# Editing a nanobody against EpsH

Target, EpsH from Eubacteriales: MIFVTLGSQKFQFNRLLKEIDRLVEEGIITDEVFAQIGYSDYKPKNYNYKEFLDREEFTSIMNKCNKVITHGGTGAIINAIKKRKKVIAIPRLIDFREHVDNHQIQIVNQFKSMGFIYAVYNTNELEHAIDRIEKFETKEYISNTEEIIESICEFIK

Starting nanobody (numbered sequentially, not by an antibody scheme): QVQLVESGGGSVQAGGSLRLSCAASGYSIIFGVMAWFRQAPGKGDERVAVIVPIFDTTNYADSVKGRFTISQDNAKNTVYLQMNSLKPEDTALYYCASAHVTPSGKIEVNWGQGTQVTVSS

All structures here are modelled, and every effect on binding is a prediction drawn from them rather than a measurement.

## Mutant 1: F31R, S98A and T102D

With F31R, S98A and T102D introduced, predicted affinity falls below that of the starting design, which serves as the baseline. The edits replace an aromatic ring in CDR1 with a positive charge, and in CDR3 remove a hydroxyl and add a negative charge. Neither design can be placed reliably on the target, so no contacts explain the decline. All three edits are dropped.

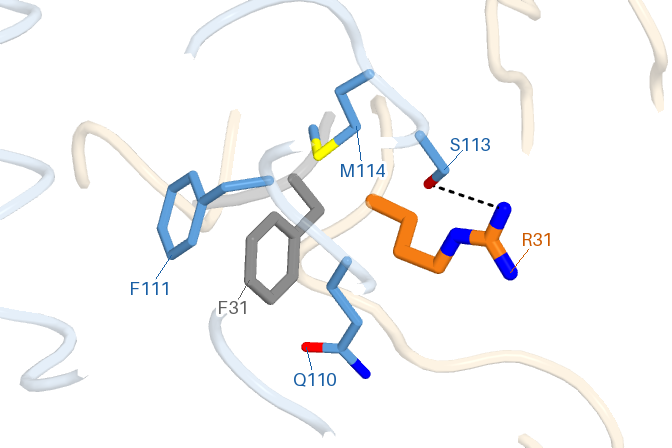
F31R near target Q110, F111, S113 and M114, with the old side chain in gray, the new one in orange and the target's residues in blue. Each close-up shows one of several predicted models, with close polar atoms joined by dashes; the description keeps to bonds found in a majority of the models.

## Mutant 2: G32A and F55L

After G32A and F55L, the binder is predicted to bind more tightly. Unlike the start, it settles into a credible position. In CDR1, A32 just grazes target M114, while in CDR2, L55 rests against target F116. Leucine is a plausible nonpolar partner for that ring, and alanine may stiffen a loop that glycine leaves flexible, but their contributions cannot be separated here. Both edits enter the baseline.

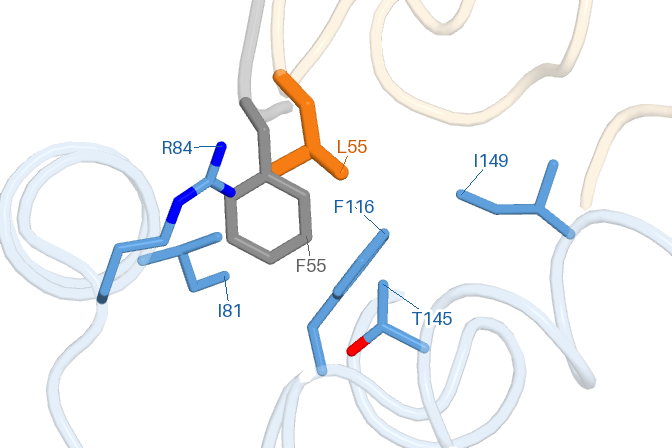
F55L among target I81, R84, F116, T145 and I149.

## Mutant 3: A99L

The binder carrying A99L underperforms the baseline in predicted binding. In CDR3, A99 sits against I152 and I156 of the target's C-terminal helix. With leucine there, the model no longer finds a dependable binding position. Leucine is chemically suited to such nonpolar neighbours, so the contacts leave the loss in this background unexplained. The edit is set aside.

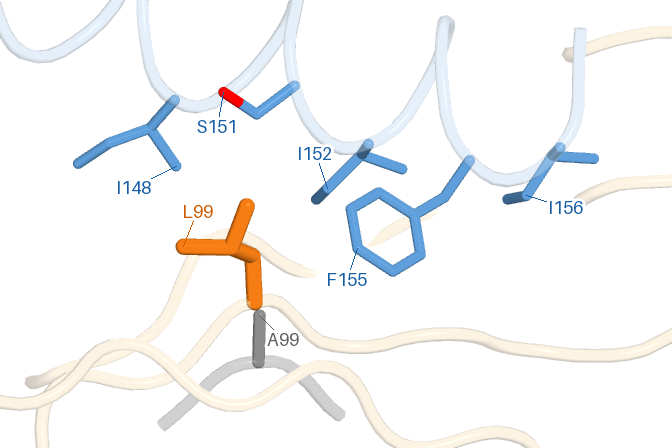
A99L beside target I148, S151, I152, F155 and I156.

## Mutant 4: I54A

I54A is evaluated, and this binder is predicted to bind more strongly than the baseline. In CDR2, I54 lies against target I81, F111 and F116, whereas alanine reaches only F116. Its neighbours make up ground: binder V52 now meets target F116, and binder L55 meets target I81. Binder R47 also gains a salt bridge to target E150, though binder F31 loses target M114. A smaller residue at 54 may let the whole loop seat better on this hydrophobic patch. I54A is kept.

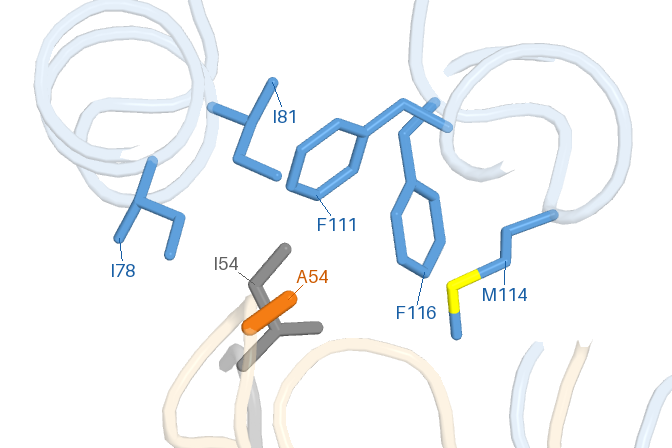
I54A facing target I78, I81, F111, M114 and F116.

## Mutant 5: A54I and I107K

Two edits are made, A54I and I107K, and the predicted outcome is a decline in binding. The restored isoleucine reaches target I78, I81 and F111 as well as F116, and binder F31 regains target M114. However, binder V52 comes off target F116 and binder L55 off target I81, again suggesting that bulk at 54 displaces its neighbours. In CDR3, I107 leans on target F155, while lysine finds no lasting partner. Either edit could account for the decline, and the baseline stands.

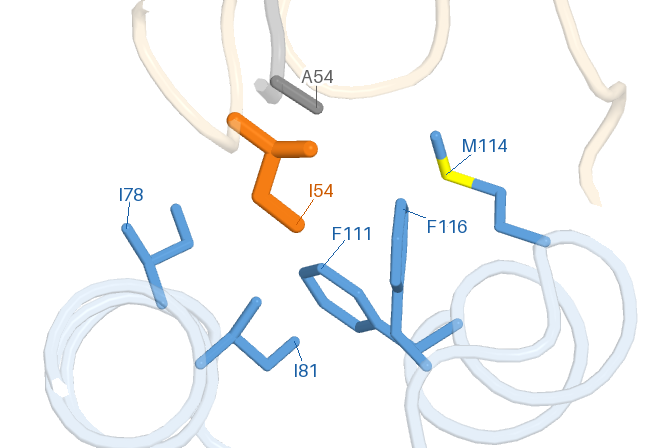
A54I with target I78, I81, F111, M114 and F116.

## Mutant 6: V101D and I107F

Assessed for binding, the V101D and I107F mutant is predicted to be far weaker than the baseline. Binder V101, in CDR3, makes a backbone hydrogen bond to target Q110 and nestles among Q110, S113 and M114, while binder I107 contacts target F155. The mutant has no trustworthy placement. Aspartate could in principle keep a backbone bond, but burying its charge is probably costly, and a rigid ring at 107 may add a problem of shape. Neither edit is kept.

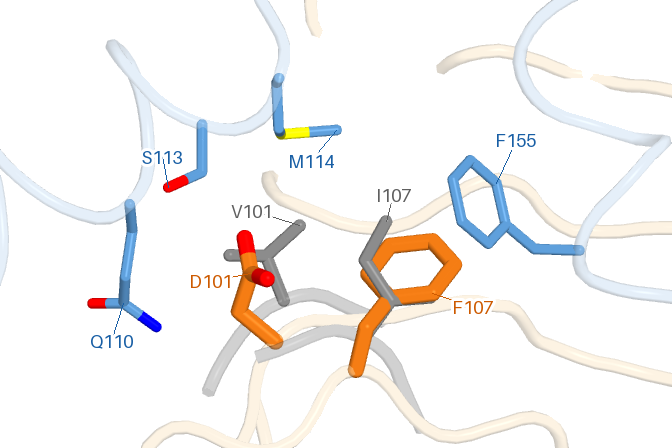
V101D and I107F laid onto the earlier design's pose, with target Q110, S113, M114 and F155.

## Mutant 7: F31L and A54G

With F31L and A54G introduced, predicted affinity falls sharply. In the baseline, binder F31 lies against target Q110 and F111, and binder A54 against target F116. The mutant's position is uncertain. Both edits remove nonpolar surface: leucine lacks the broad, flat ring, and glycine gives up the methyl group while loosening the backbone. Which loss matters more is unresolved, and both edits are discarded.

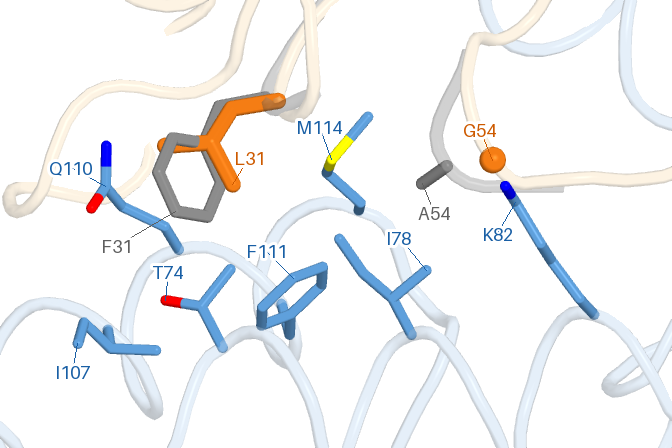
F31L and A54G laid onto the earlier design's pose, near target I78, K82, Q110, F111 and M114.

## Mutant 8: A54I, T57S and P103I

After A54I, T57S and P103I, the binder is expected to bind much more loosely. Beforehand, binder A54 contacts target F116, T57 in CDR2 brushes target R84, and P103 in CDR3 rests on target Q106 and Q110. Afterwards, no reliable complex emerges. Isoleucine has already proved less favorable than alanine at 54 in the model, and losing proline may relax CDR3, but the damage cannot be apportioned. The baseline is unchanged.

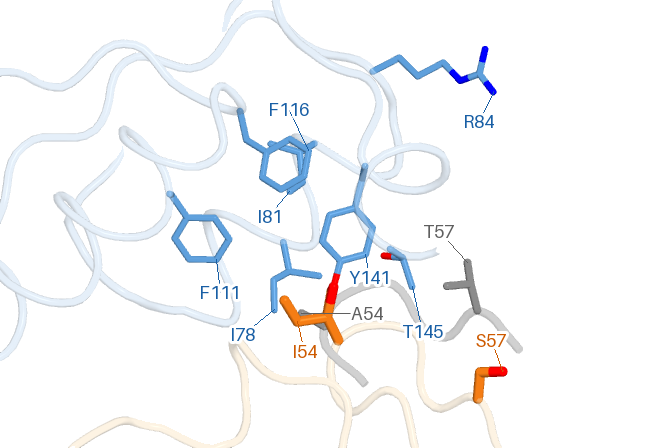
A54I and T57S near target I78, I81, R84, F111 and F116.

## Mutant 9: D56R

Carrying D56R, the binder falls far short of the baseline in predicted binding. D56, in CDR2, makes only glancing contact with target K82, and the arginine mutant cannot be placed with confidence. A long, positive side chain near that lysine could bring repulsion or crowding. This need not mean that the aspartate itself contributes much. D56R is dropped.

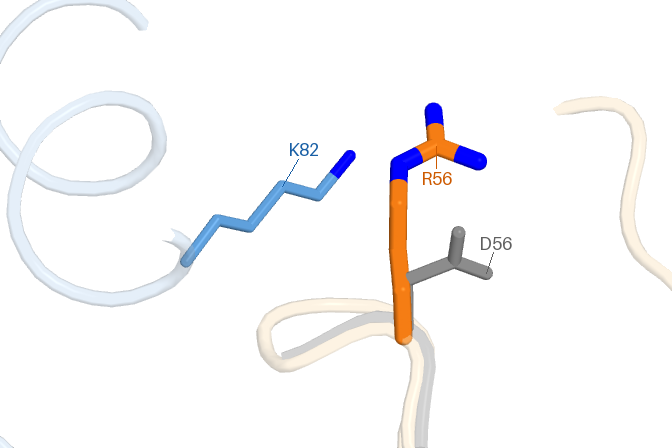
D56R laid onto the earlier design's pose, next to target K82.

## Mutant 10: F31W and S98R

F31W and S98R are evaluated together, and computed binding is much weaker than the baseline's. Binder F31 presses on target Q110 and F111, and binder S98 skims target I156, but the mutant has no well-defined binding position. Tryptophan may be too large for the space that phenylalanine fills, and arginine would put bulk and charge beside a nonpolar helix face. Either could be responsible, and neither goes forward.

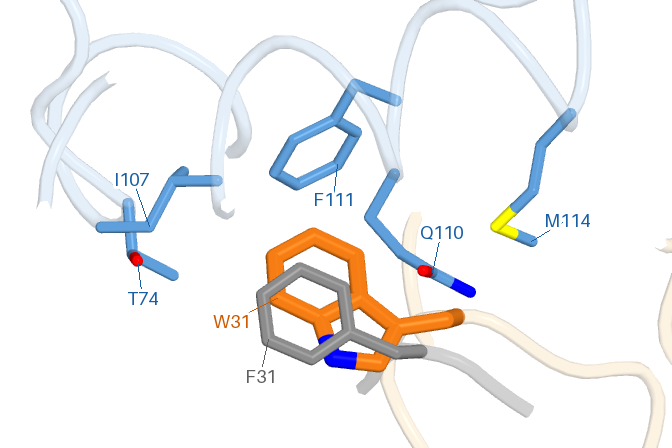
F31W among target T74, I107, Q110, F111 and M114.

## Mutant 11: L55F and P103I

The binder receives L55F and P103I, and the predicted result is a steep decline in binding. Binder L55 spans target I81 and F116, and binder P103 sits on target Q106 and Q110. With both replaced, the placement becomes unreliable. The new residues are still hydrophobic, which points to side-chain shape or loop geometry as the likely trouble. The baseline keeps L55 and P103.

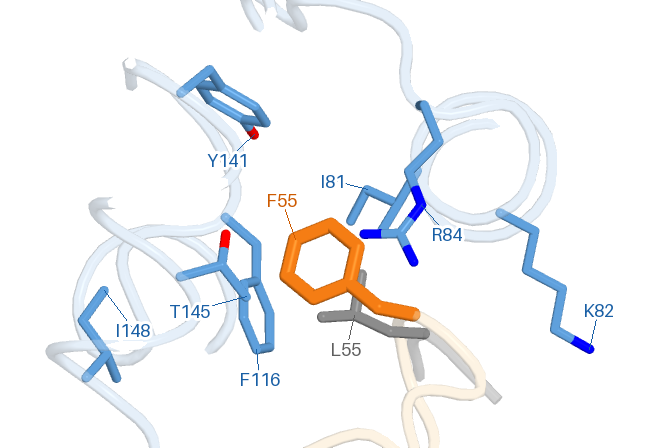
L55F near target I81, K82, R84, F116 and Y141.

## Mutant 12: T57D, I107K and V109E

When the T57D, I107K and V109E mutant is assessed, it is predicted to bind more strongly than the baseline. Where T57 only brushes target R84, D57 forms a salt bridge with it. In CDR3, V109 contacts target F155 and I156, whereas E109 keeps F155 and hydrogen-bonds to target S151. Binder K107 gives up the isoleucine's contact with target F155 and just reaches target I148.

Elsewhere, binder V33, F37 and D45 pick up target I148, I152 and I156, respectively, and the bridge from binder R47 to target E150 disappears. The new charge pair is an attractive explanation, but no edit is tested alone. All three join the baseline.

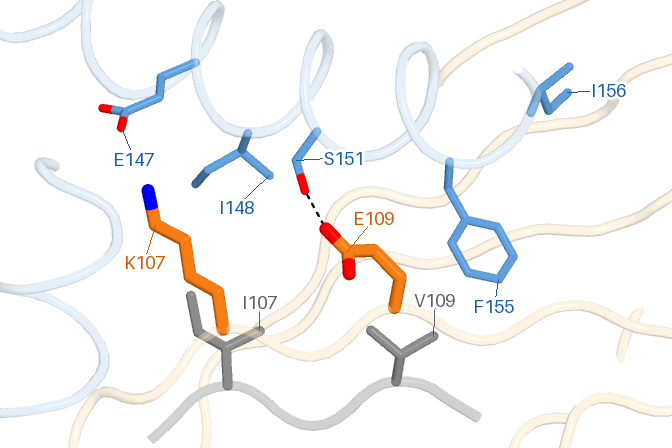
V109E and I107K alongside target E147, I148, S151, F155 and I156.

## Mutant 13: P103D

With P103D introduced, computed affinity drops a long way. Proline fits closely against target Q106 and Q110, while aspartate hardly reaches them. The losses extend to the target's C-terminal helix: binder D45 leaves I156, binder W111 leaves I152, and binder E109 loses its hydrogen bond to S151. Proline probably provides both a compact contact surface and a constraint on the shape of CDR3. The edit is not kept.

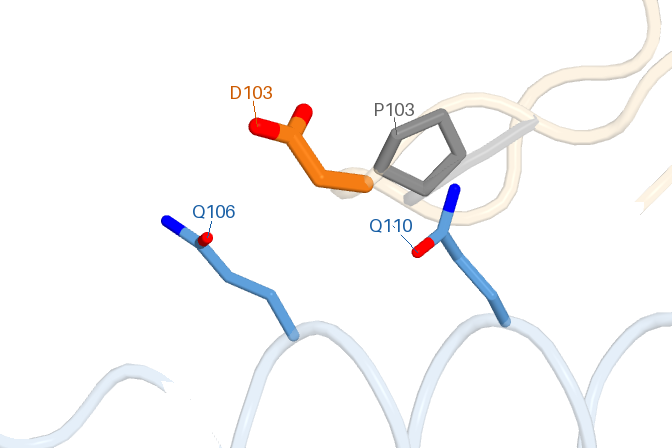
P103D opposite target Q106 and Q110.

## Mutant 14: A54F and L55D

After A54F and L55D, the binder is predicted to hold the target far more loosely. In the current baseline, A54 touches target F116, and L55 lies against target I81, F116 and Y141. The mutant yields no convincing arrangement. One edit adds a large ring where alanine is favored over isoleucine, and the other puts a charge on a hydrophobic patch, so both are plausible causes. Both are dropped.

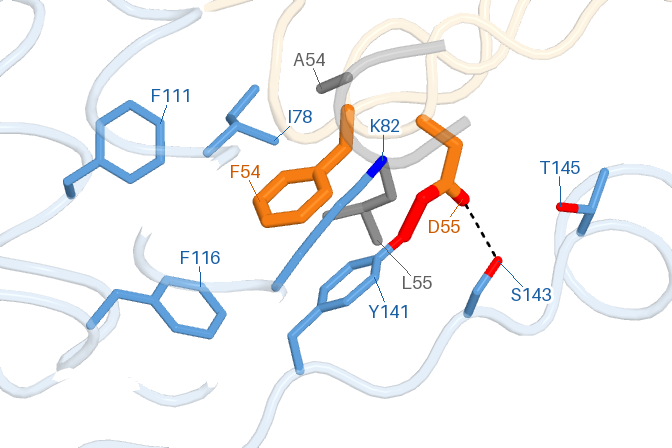
L55D and A54F near target I78, K82, F111, F116 and Y141.

## Mutant 15: F31H

The binder with F31H greatly underperforms the baseline in modelled binding. At this stage, binder F31 contacts target Q110, F111 and M114, and with histidine the binding position is unresolved. Histidine is also aromatic, but it is smaller and more polar. Its ring nitrogens probably lose more in contact with water than this largely nonpolar site repays. F31 stays.

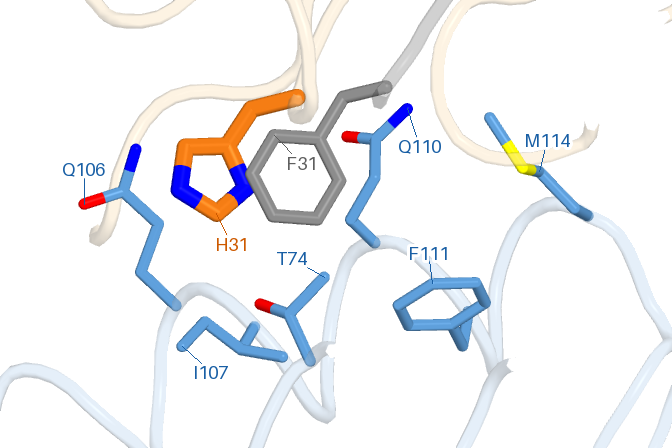
F31H surrounded by target T74, Q106, I107, Q110, F111 and M114.

## Mutant 16: D56G and A99L

D56G and A99L are evaluated, and the binder is expected to bind more strongly than the baseline. Glycine gives up the faint contact of binder D56 with target K82, and L99 rests on target I152 just as alanine does. Binder E109 loses its hydrogen bond to target S151, and binder W111 loses target I152, so the contacts do not explain the gain.

Leucine may bury more nonpolar surface, or glycine may ease the CDR2 turn. A99L alone is unfavorable in mutant 3, so either its effect depends on the surrounding sequence or D56G outweighs it. Both edits are carried forward.

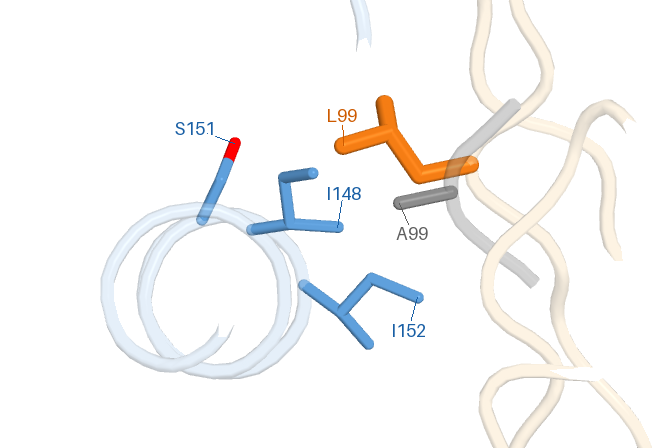
A99L next to target I148, S151 and I152.

## Mutant 17: F31Y and L99I

F31Y and L99I are applied, and the computed outcome is a decline in binding. Tyrosine keeps the contacts of binder F31 with target Q110 and F111 but loses M114. Isoleucine at 99 reaches target F155 and I156 in addition to I152, yet this wider reach brings no net benefit. The added hydroxyl may shift the ring at 31, or branching near the backbone may strain CDR3. Neither edit is retained.

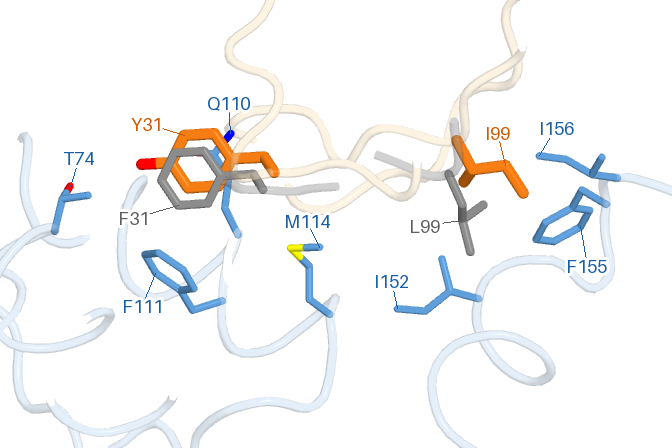
F31Y and L99I with target Q110, F111, M114, I152, F155 and I156.

## Mutant 18: L55F

Assessed on its own, L55F is predicted to make binding far weaker than the baseline's. Phenylalanine keeps leucine's contacts with target I81 and F116 and adds K82, but over in CDR3, binder P103 comes away from target Q110. The larger ring may tilt the binder and spoil the fit elsewhere. This agrees with mutants 2 and 11, where the design with leucine is also favored. L55 stays.

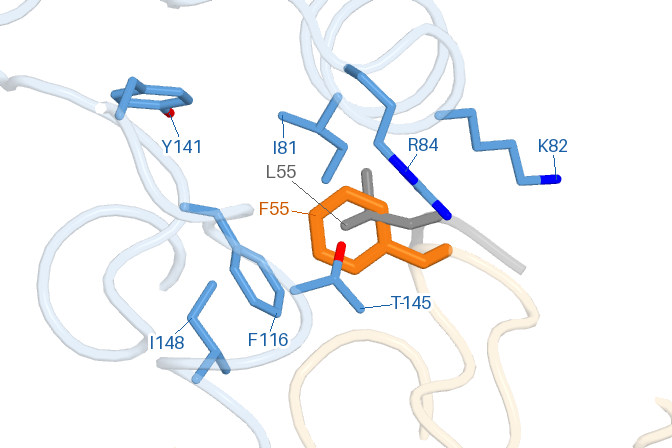
L55F amid target I81, K82, R84, F116 and Y141.

## The final design

The best design overall is mutant 16, which carries G32A, I54A, F55L, D56G, T57D, A99L, I107K and V109E. It is predicted to bind far better than the start, with moderate confidence in the modelled interface.

Final sequence: QVQLVESGGGSVQAGGSLRLSCAASGYSIIFAVMAWFRQAPGKGDERVAVIVPALGDTNYADSVKGRFTISQDNAKNTVYLQMNSLKPEDTALYYCASLHVTPSGKKEENWGQGTQVTVSS

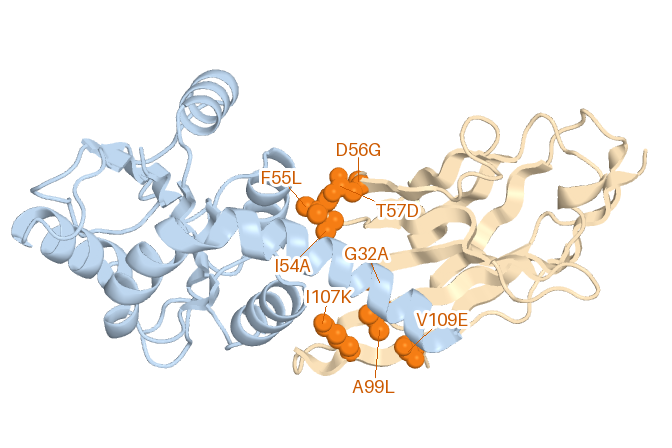
The whole final complex, with the target in pale blue, the binder in pale orange and side chains that differ from the start as orange spheres.

## What EpsH wants from a binder

At the patch around target I81 and F116, the predictions favor modestly sized aliphatic side chains in CDR2: V52, A54 and L55. Nearby, binder D57 pairs with target R84, although its benefit is seen only alongside other edits.

Along the target helix from Q106 to M114, they favor phenylalanine at binder position 31, a nonpolar valine at 101 and proline at 103. Binder V101 and G105 add backbone hydrogen bonds to target Q110 and S113, respectively, while binder I30 covers target I78.

On the target's C-terminal helix, the favored design meets I152 and I156 with hydrophobic V33, F37, L99 and W111, and lays E109 against target F155. The preference at binder position 99 is less certain and may depend on the rest of the sequence.

The predictions argue against extra bulk at binder positions 54 and 55, a polar ring at 31, arginine at 56 and replacing proline at 103. Charges at 98 and 101 also look risky, though they appear only in combined edits. Overall, they favor side chains that let the neighbouring residues settle onto the target, even when a larger one would touch more of it.